The starting design is a 120-residue nanobody directed against a PqqD family protein from Paenibacillus thalictri. It sits with its CDR2 alongside a target strand and against a neighbouring helix.

Target: MGEYCMNKLYRQTKDVEGIEVGGEWIIMHVKNRTLTKLNGAGGTIWSLLHTQKSVSELTVELSKQLNYRHIIDETDVQTVLGELLQIGIIESFFEKQVNSY

Starting nanobody: QVQLQESGGGLVQAGGSLRLSCAASGSTLEIIRMGWYRQAPGKQRELLASITRLGIEIYADSVKDRFTISRDNAKNTVYLQINSLKPEDTAVYYCNSGSSDPDGDTYTYWGQGTQVTVSS

The two are predicted to dock like this:
């Protein structure tokens, strides 16, 4: 029997369409009739969220993509996620996580 | 607490351009986004563009091809470049900012507005 905790995960919402043009992501929110332009870490994080991920998983993936040349702080990743959530181009949810010893 | 000072409005001929500026000052609250709205007489205030602290740009679909937002974090200043102006762009343009306190509550502050008038 495992120990339960709730793990916060993130993913792209389904009501958006994104295209990468010239190193930028352009995200159309169909319902809001707005466009979001992402570059740098914001674009990378959003693109990684085509599959659900936690902050820790995103931080690891970002570190790999930067070839560990930069120290990636989970707080900075959370700041980006907060902005993407507020814009409405990603969503968050909780999922049970069974820890093993 | 956050003070917003807008500039750059005025009278311009159709087809012309203006660059609006908005400087923020005066608060210990974290400014997490700045943006531009406009309100024409008899209309509701509408979002034009906003930019987050990290530089994410959001545009209303109606202005995406003509308006560009940018930010200078060192100056706490946001800019709106408005091109190919039309008479229907005539409105008061407002800067706003979103700030948060340590408890996670958000606050919105507005500038005084700057008039943009586009003549035919």
């Amino acid at each position: 029997m495992g120990e339960y905790c709730m793990n916060k995960l993130y993913r792209q919402t389904k009501d958006v369409e994104g295209i990468e043009v010239g190193g930028e992501w352009i995200i159309m929110h169909v319902k809001n009739r707005t466009l979001t332009k992402l570059n740098g870490a914001g674009g990378t994080i959003w693109s990684l969220l085509h599959t659900q991920k936690s902050v820790s998983e995103l931080t690891v993936e970002l570190s790999k993509q930067l070839n560990y040349r930069h120290i990636i702080d989970e707080t900075d990743v959370q700041t980006v996620l907060g902005e993407l959530l507020q814009i409405g181009i990603i969503e968050s949810f909780f999922e049970k996580q069974v820890n093993s010893y | 607490q956050v003070q917003l000072q807008e500039s750059g409005g005025g009278l311009v001929q159709a087809g012309g351009s203006l660059r609006l500026s908005c400087a923020a000052s005066g608060s210990t609250l974290e400014i997490i986004r700045m943006g531009w709205y406009r309100q024409a007489p008899g209309k509701q205030r509408e979002l034009l563009a906003s930019i987050t602290r990290l530089g994410i740009e959001i545009y209303a679909d109606s202005v995406k091809d003509r308006f560009t937002i940018s930010r200078d974090n060192a100056k706490n200043t946001v800019y709106l470049q408005i091109n190919s102006l039309k008479p229907e762009d005539t409105a008061v343009y407002y800067c706003n900012s979103g700030s948060s306190d340590p408890d996670g509550d958000t606050y919105t502050y507005w500038g005084q507005g700057t008039q943009v008038t586009v003549s035919s």

Numbering runs sequentially along each chain. The nanobody's Glu57, Tyr59 and Asp61 pair backbone to backbone with the target's Lys37, Leu35 and Arg33, while its Thr52, Leu54, Ile56 and Ile58 cover the helix around the target's Glu83 and Ile87. All structures and binding outcomes here come from computation, and none has been measured. Swaps are always in the nanobody, and each round is compared with the reference, the best design so far.

Round 1 is E57D+Y59D in CDR2. Besides pairing with the strand, Glu57 forms a salt bridge with the target's Lys37, and Tyr59 rests against that lysine. Predicted affinity is far lower, and no reliable pose emerges. The shorter acid may miss the lysine, and the ring's packing is gone, but the two effects cannot be separated.

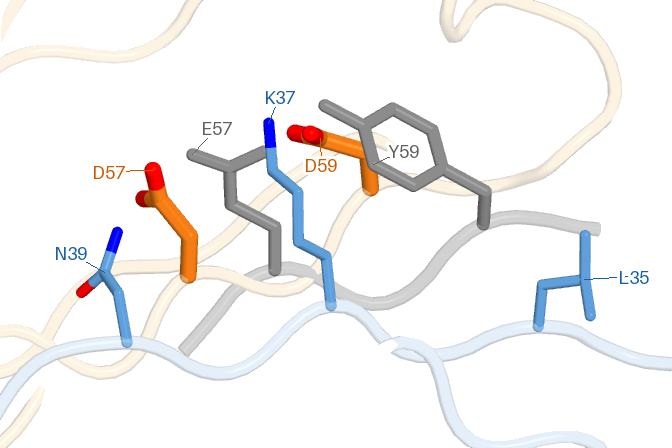
E57D+Y59D near the target's Leu35, Lys37 and Asn39, with old side chains gray, new ones orange and target residues blue. Here and below, any dashes link polar atoms that lie close in one sampled model; the text follows the consensus of the predictions, so the two can differ.

Round 2, L54E, replaces a CDR2 leucine lying on the target's Thr79, Val80 and Glu83. The variant is predicted to bind worse. Its placement is uncertain, but a carboxylate beside Glu83 would probably be repelled.

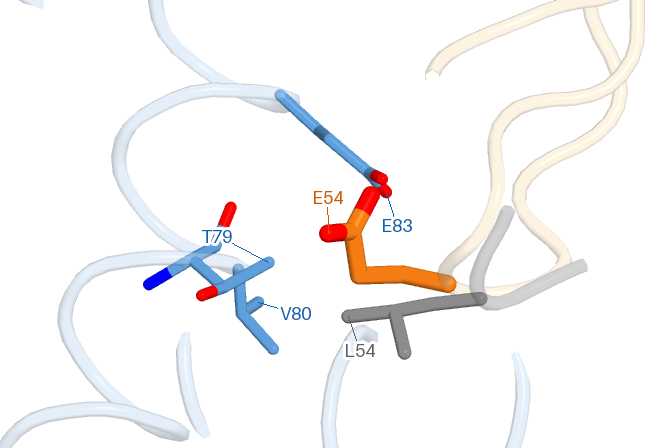
L54E overlaid on the earlier pose, beside the target's Thr79, Val80 and Glu83.

In round 3, I56S+E57V changes the isoleucine that packs against the target's Leu38 and Ile87, along with the glutamate paired with Lys37. By the score it is far inferior, with no dependable pose. Serine offers little to a hydrophobic patch and valine cannot form a salt bridge, so either could be responsible.

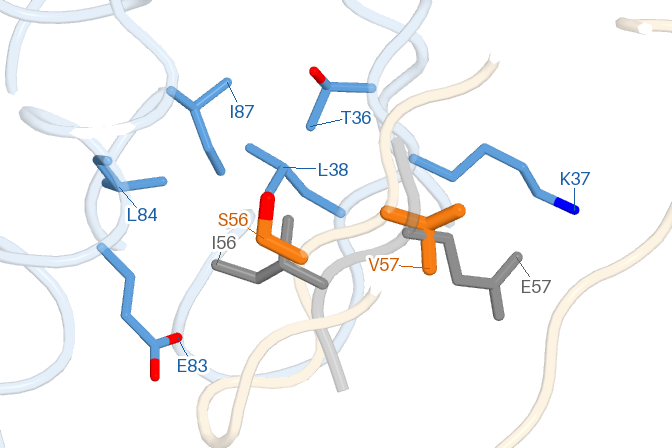
I56S+E57V overlaid on the earlier pose, with the target's Lys37, Leu38 and Ile87.

Round 4 tries R53G+Y59H. Arg53 only grazes the target's Glu83, while Tyr59 lies along Leu35 and Lys37. Predicted affinity is much lower, and the complex is poorly defined. Glycine may loosen CDR2, or histidine may pack less well than tyrosine.

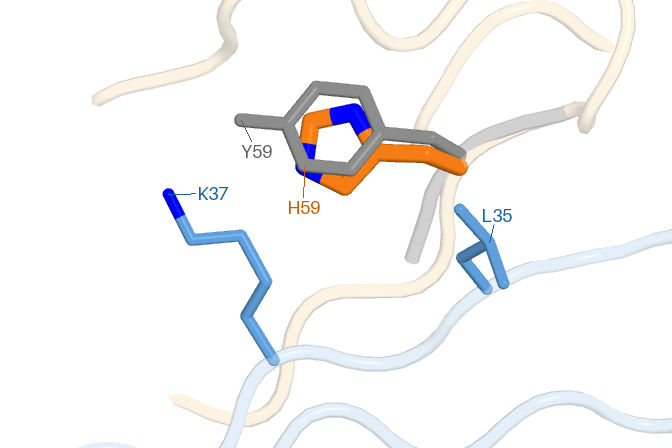
Y59H overlaid on the earlier pose, next to the target's Leu35 and Lys37.

Round 5, R53K+L54N, alters the same peripheral arginine and the leucine on the target's Thr79, Val80 and Glu83. This design is predicted to bind better and becomes the reference. Lys53 remains marginal, whereas Asn54 hydrogen-bonds to Glu83 through both backbone and side chain. A neutral donor plausibly suits that acid, although neither swap is tested alone.

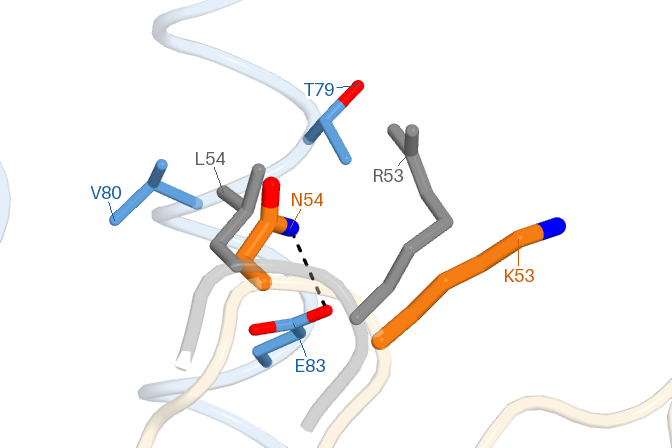
R53K+L54N by the target's Thr79, Val80 and Glu83.

Round 6 combines I56L+Y59P, at the contact with the target's Leu38 and Ile87 and at the backbone pairing with Leu35. The result is far inferior by the score and cannot be placed with confidence. Proline lacks the amide hydrogen used in strand pairing, and leucine's different branching may also fit poorly.

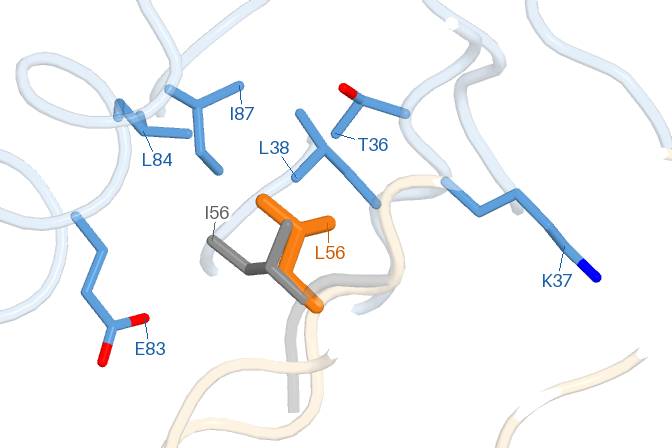
I56L overlaid on the earlier pose, near the target's Leu38, Glu83 and Ile87.

Round 7 moves to CDR1 with I32L, where Ile32 has no consistent contact with the target. Predicted affinity is lower. Leucine makes no lasting contact either, so the interface does not explain the drop.

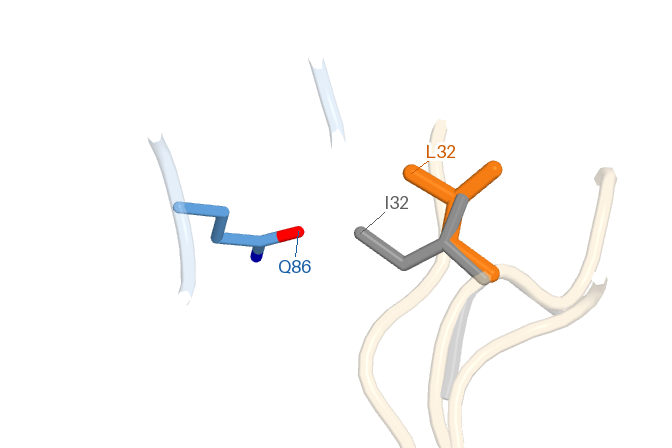
I32L and the target's Gln86.

Round 8 is I58L+Y59R. In the reference, Ile58 touches the target's Thr34 and Ile87, and Tyr59 pairs with Leu35 and leans on Lys37. The variant is predicted to bind far worse. It adopts a different pose, with Leu58 on Thr36, Leu38 and Ile87. Arg59 forms a salt bridge with the target's Glu24 and pairs with the backbone of Lys37, close to that residue's positive charge. The shifted strand register and charge repulsion may outweigh the new salt bridge.

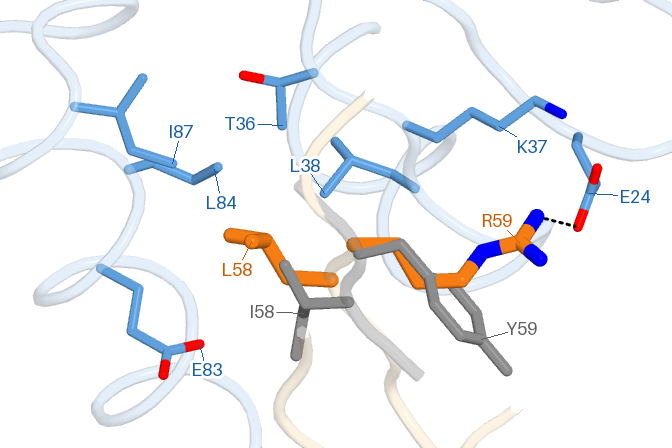
I58L+Y59R, with the old binder overlaid on the new pose, near the target's Glu24, Thr36, Lys37, Leu38 and Ile87.

In round 9, T52N+I58F replaces the CDR2 threonine that hydrogen-bonds to the target's Glu83 and the isoleucine on Thr34 and Ile87. Predicted affinity is far lower, and no convincing pose is found. Both new side chains are larger and may crowd the helix.

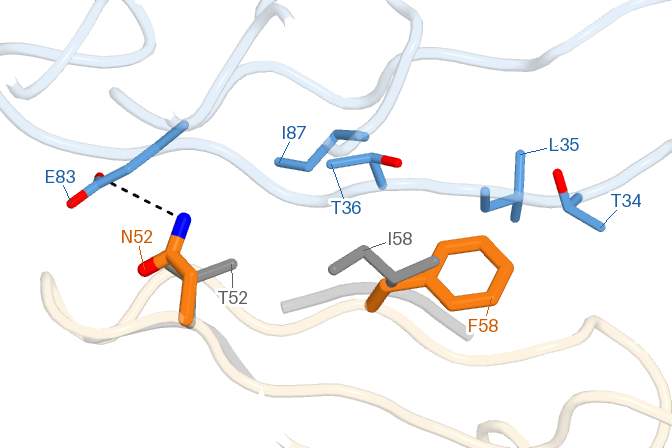
T52N+I58F among the target's Thr34, Thr36, Glu83 and Ile87.

Round 10, N54K+Y59F, changes the asparagine bonded to the target's Glu83 and the tyrosine at Leu35 and Lys37. It is much inferior by the score, with an unresolved pose. Lysine complements the acid in charge but may be too long to reproduce asparagine's bonds. An effect from the missing tyrosine hydroxyl cannot be excluded.

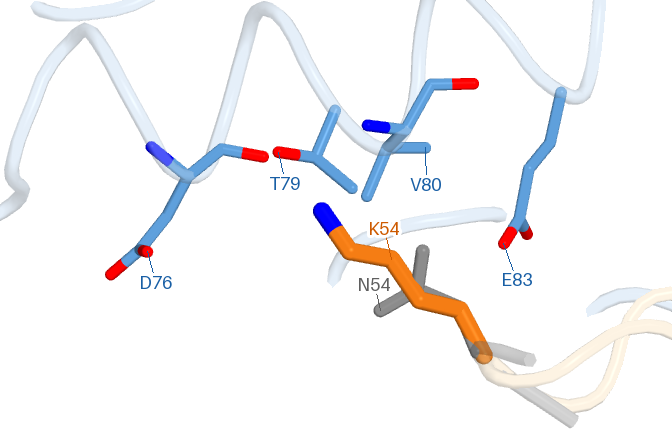
N54K overlaid on the earlier pose, by the target's Asp76, Thr79, Val80 and Glu83.

Round 11 pairs T52E+Y59N, affecting Thr52's hydrogen bond to the target's Glu83 and Tyr59's contacts with Leu35 and Lys37. The design is predicted to bind much worse and has no reliable placement. Trading a donor for an acid next to Glu83 is a likely cause.

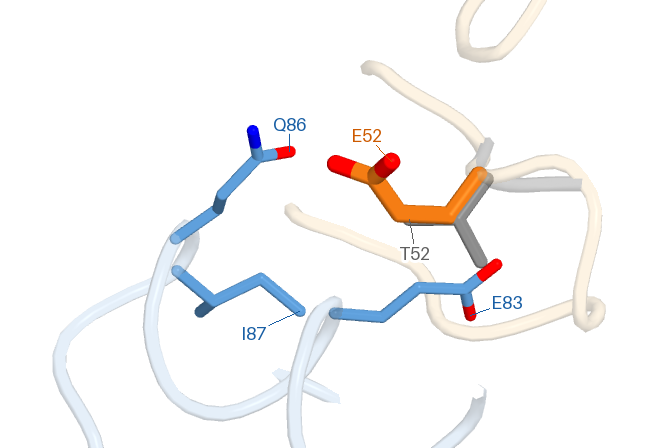
T52E overlaid on the earlier pose, facing the target's Glu83, Gln86 and Ile87.

Round 12 makes the single CDR1 swap R33T, at an arginine that just brushes the target's Gln86. Predicted affinity is far lower, and the pose becomes uncertain. So light a contact hardly accounts for this, though the arginine's reach or charge may help seat the nanobody.

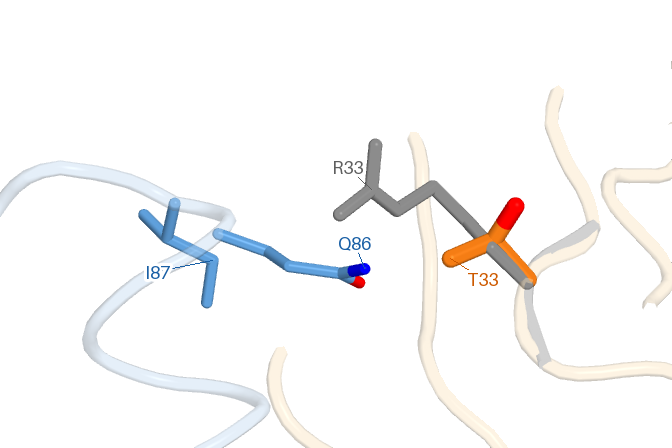
R33T overlaid on the earlier pose, near the target's Gln86 and Ile87.

Round 13 is K53Q+I56L. Lys53 sits at the fringe of the target's Glu83, and Ile56 rests on Leu38 and Ile87. By the score the variant is far inferior, and its pose is unreliable. I56L also appears in round 6, which suggests that isoleucine's shape matters, but losing a positive charge near Glu83 could contribute.

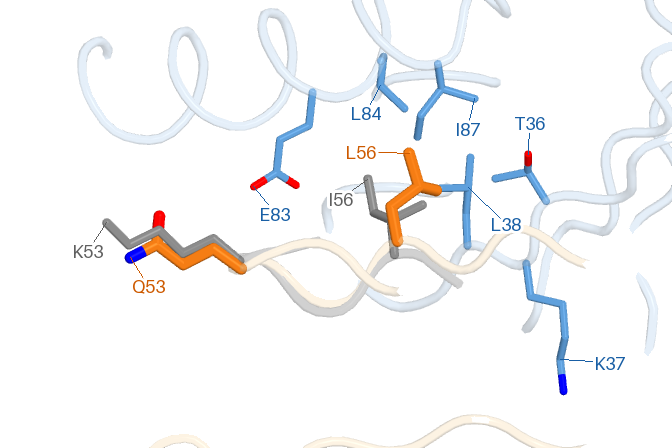
K53Q+I56L overlaid on the earlier pose, with the target's Leu38, Glu83 and Ile87.

In round 14, I32F+T52I changes an isoleucine without a stable target contact and the threonine bonded to the target's Glu83. Predicted affinity is much lower, with no well-defined complex. Isoleucine cannot donate that hydrogen bond, and the phenyl ring may be too bulky.

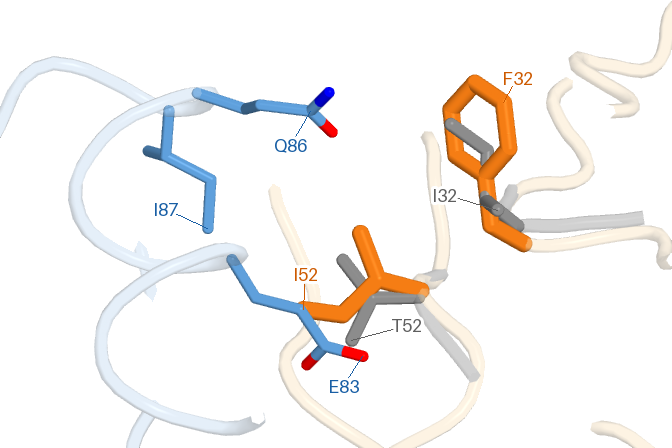
I32F+T52I overlaid on the earlier pose, beside the target's Glu83, Gln86 and Ile87.

Round 15, I58Q, replaces the isoleucine against the target's Thr34 and Ile87. It is superior by the score and becomes the reference. Gln58 keeps both contacts and hydrogen-bonds to the backbone of Ile87. Elsewhere, Ile32 now meets the target's Gln86 and Thr52 meets Ile87, while Tyr59 leaves Lys37. The gain may come from the new bond or from this closer seating on the helix.

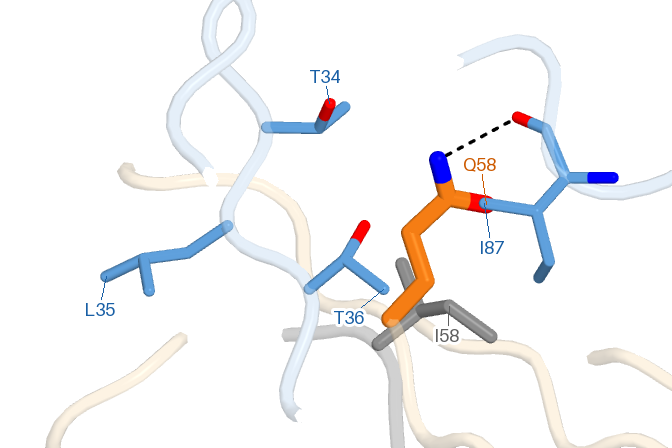
I58Q with the target's Thr34, Leu35, Thr36 and Ile87.

Round 16 tries I32P, with Ile32 now lying against the target's Gln86. Predicted affinity is essentially unchanged, so the reference stays. Proline keeps the contact, although the nanobody's Arg33 loses a hydrogen bond it makes to Gln86 in the reference. A compact side chain seems sufficient here.

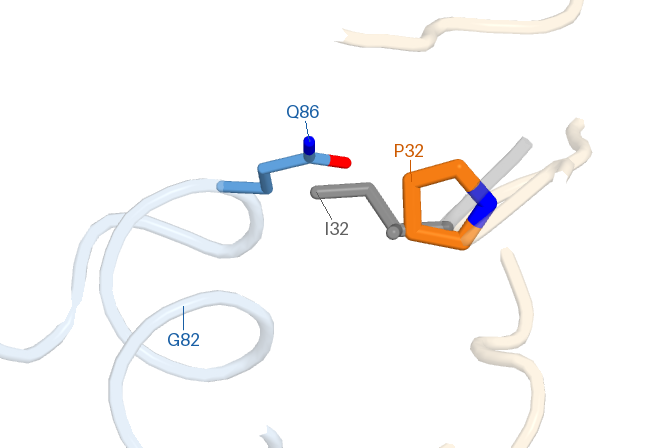
I32P next to the target's Gly82 and Gln86.

Round 17, Q58A, trims the glutamine that touches the target's Thr34 and bonds to the backbone of Ile87. The two designs are about level by the score, and Gln58 is retained. Alanine packs against Thr36 and Ile87 without that bond. Round 15's gain may therefore owe more to removing isoleucine's branched bulk than to adding a hydrogen bond.

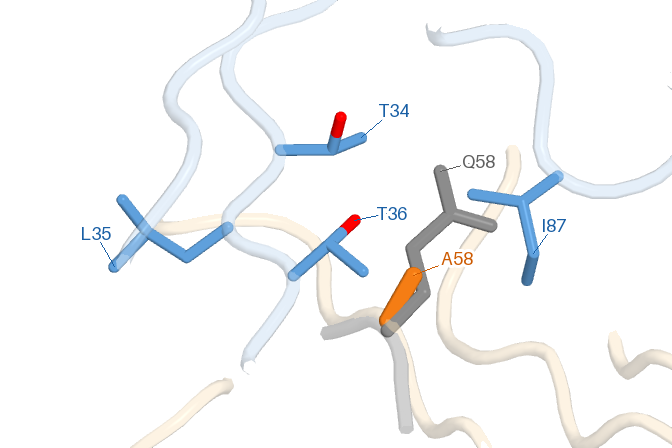
Q58A with the target's Thr34, Leu35, Thr36 and Ile87.

Round 18 is R33A+T52V. The nanobody's Arg33 hydrogen-bonds to the target's Gln86, and Thr52 bonds to Glu83 while touching Ile87. The variant is predicted to bind far worse. Both replacements keep their packing but lose the hydrogen bonds, and a salt bridge gained between Asp61 and the target's Arg33 does not compensate. Since valine is nearly threonine's shape, the lost polar groups are the likely cause, in unknown shares.

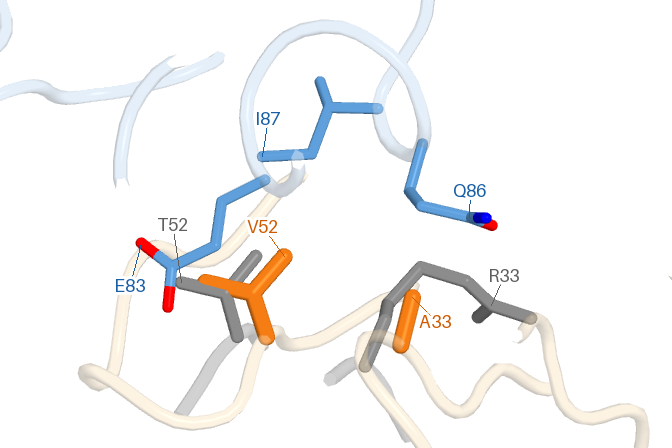
R33A+T52V against the target's Glu83, Gln86 and Ile87.

Round 19, I32V+Y59N, changes the isoleucine on the target's Gln86 and the tyrosine paired with Leu35. Predicted affinity is higher, making this the reference. Val32 touches both Glu83 and Gln86, and Asn59 preserves the backbone pairing. The nanobody's Arg33 now bonds to the backbone of Gln86 and packs against Ile87, and its framework Leu47 reaches Thr34. Glu57 loses its pairing with Lys37, and Asp61 its packing on the target's Arg33. The nanobody seems to settle toward the helix, though neither swap can take sole credit. Tolerance of Asn59 here also points to T52E as the trouble in round 11.

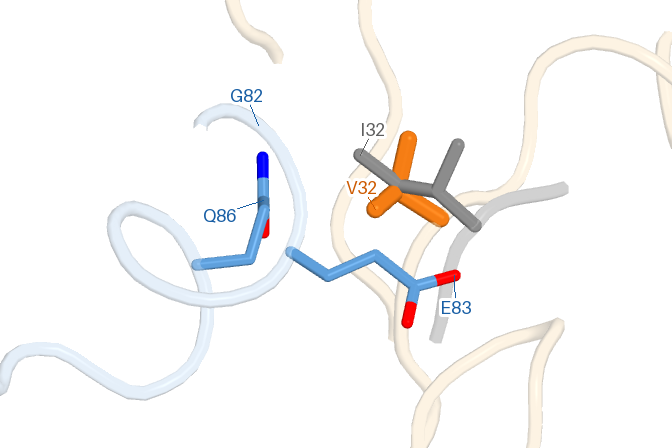
I32V by the target's Gly82, Glu83 and Gln86.

The best design overall is that of round 19, carrying I32V+R53K+L54N+I58Q+Y59N. It is predicted to bind far better than the start, and its interface is modelled with confidence.

Final nanobody: QVQLQESGGGLVQAGGSLRLSCAASGSTLEIVRMGWYRQAPGKQRELLASITKNGIEQNADSVKDRFTISRDNAKNTVYLQINSLKPEDTAVYYCNSGSSDPDGDTYTYWGQGTQVTVSS

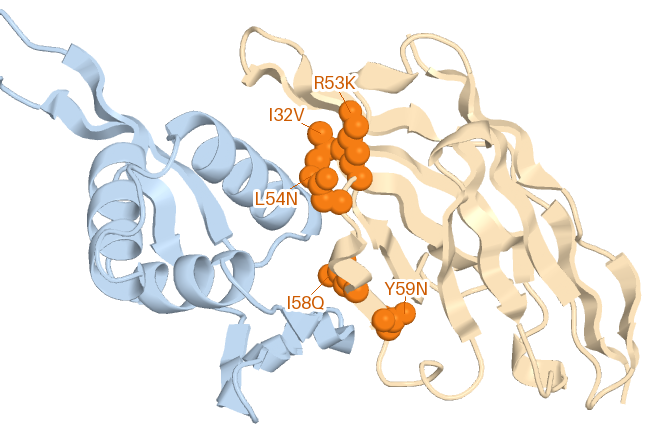
The whole final complex, with the target pale blue, the nanobody pale orange and side chains that differ from the start as orange spheres.

The predictions favor a binder that meets the target's Glu83 with compact, neutral hydrogen-bond donors, here Thr52 and Asn54, and keeps acids away from it. On the same helix, they favor the nanobody's Arg33 reaching Gln86 and Ile87, with a modest side chain such as valine at position 32. Ile56 covers the target's hydrophobic Leu38 and Ile87 and is best kept, although it is only ever changed alongside another residue. Position 58 does well with glutamine or alanine, while leucine and phenylalanine appear only in pairs with much lower predicted affinity.

Along the strand, the favored design keeps the backbones of nanobody positions 59 and 61 paired with the target's Leu35 and Arg33, flanked by framework Leu47 on Thr34 and Lys64 on Leu35. Position 59 need not be aromatic in that setting, but the predictions give no support to proline or a charged residue there. They also argue against shortening the nanobody's Arg33 or giving up the hydroxyl of Thr52.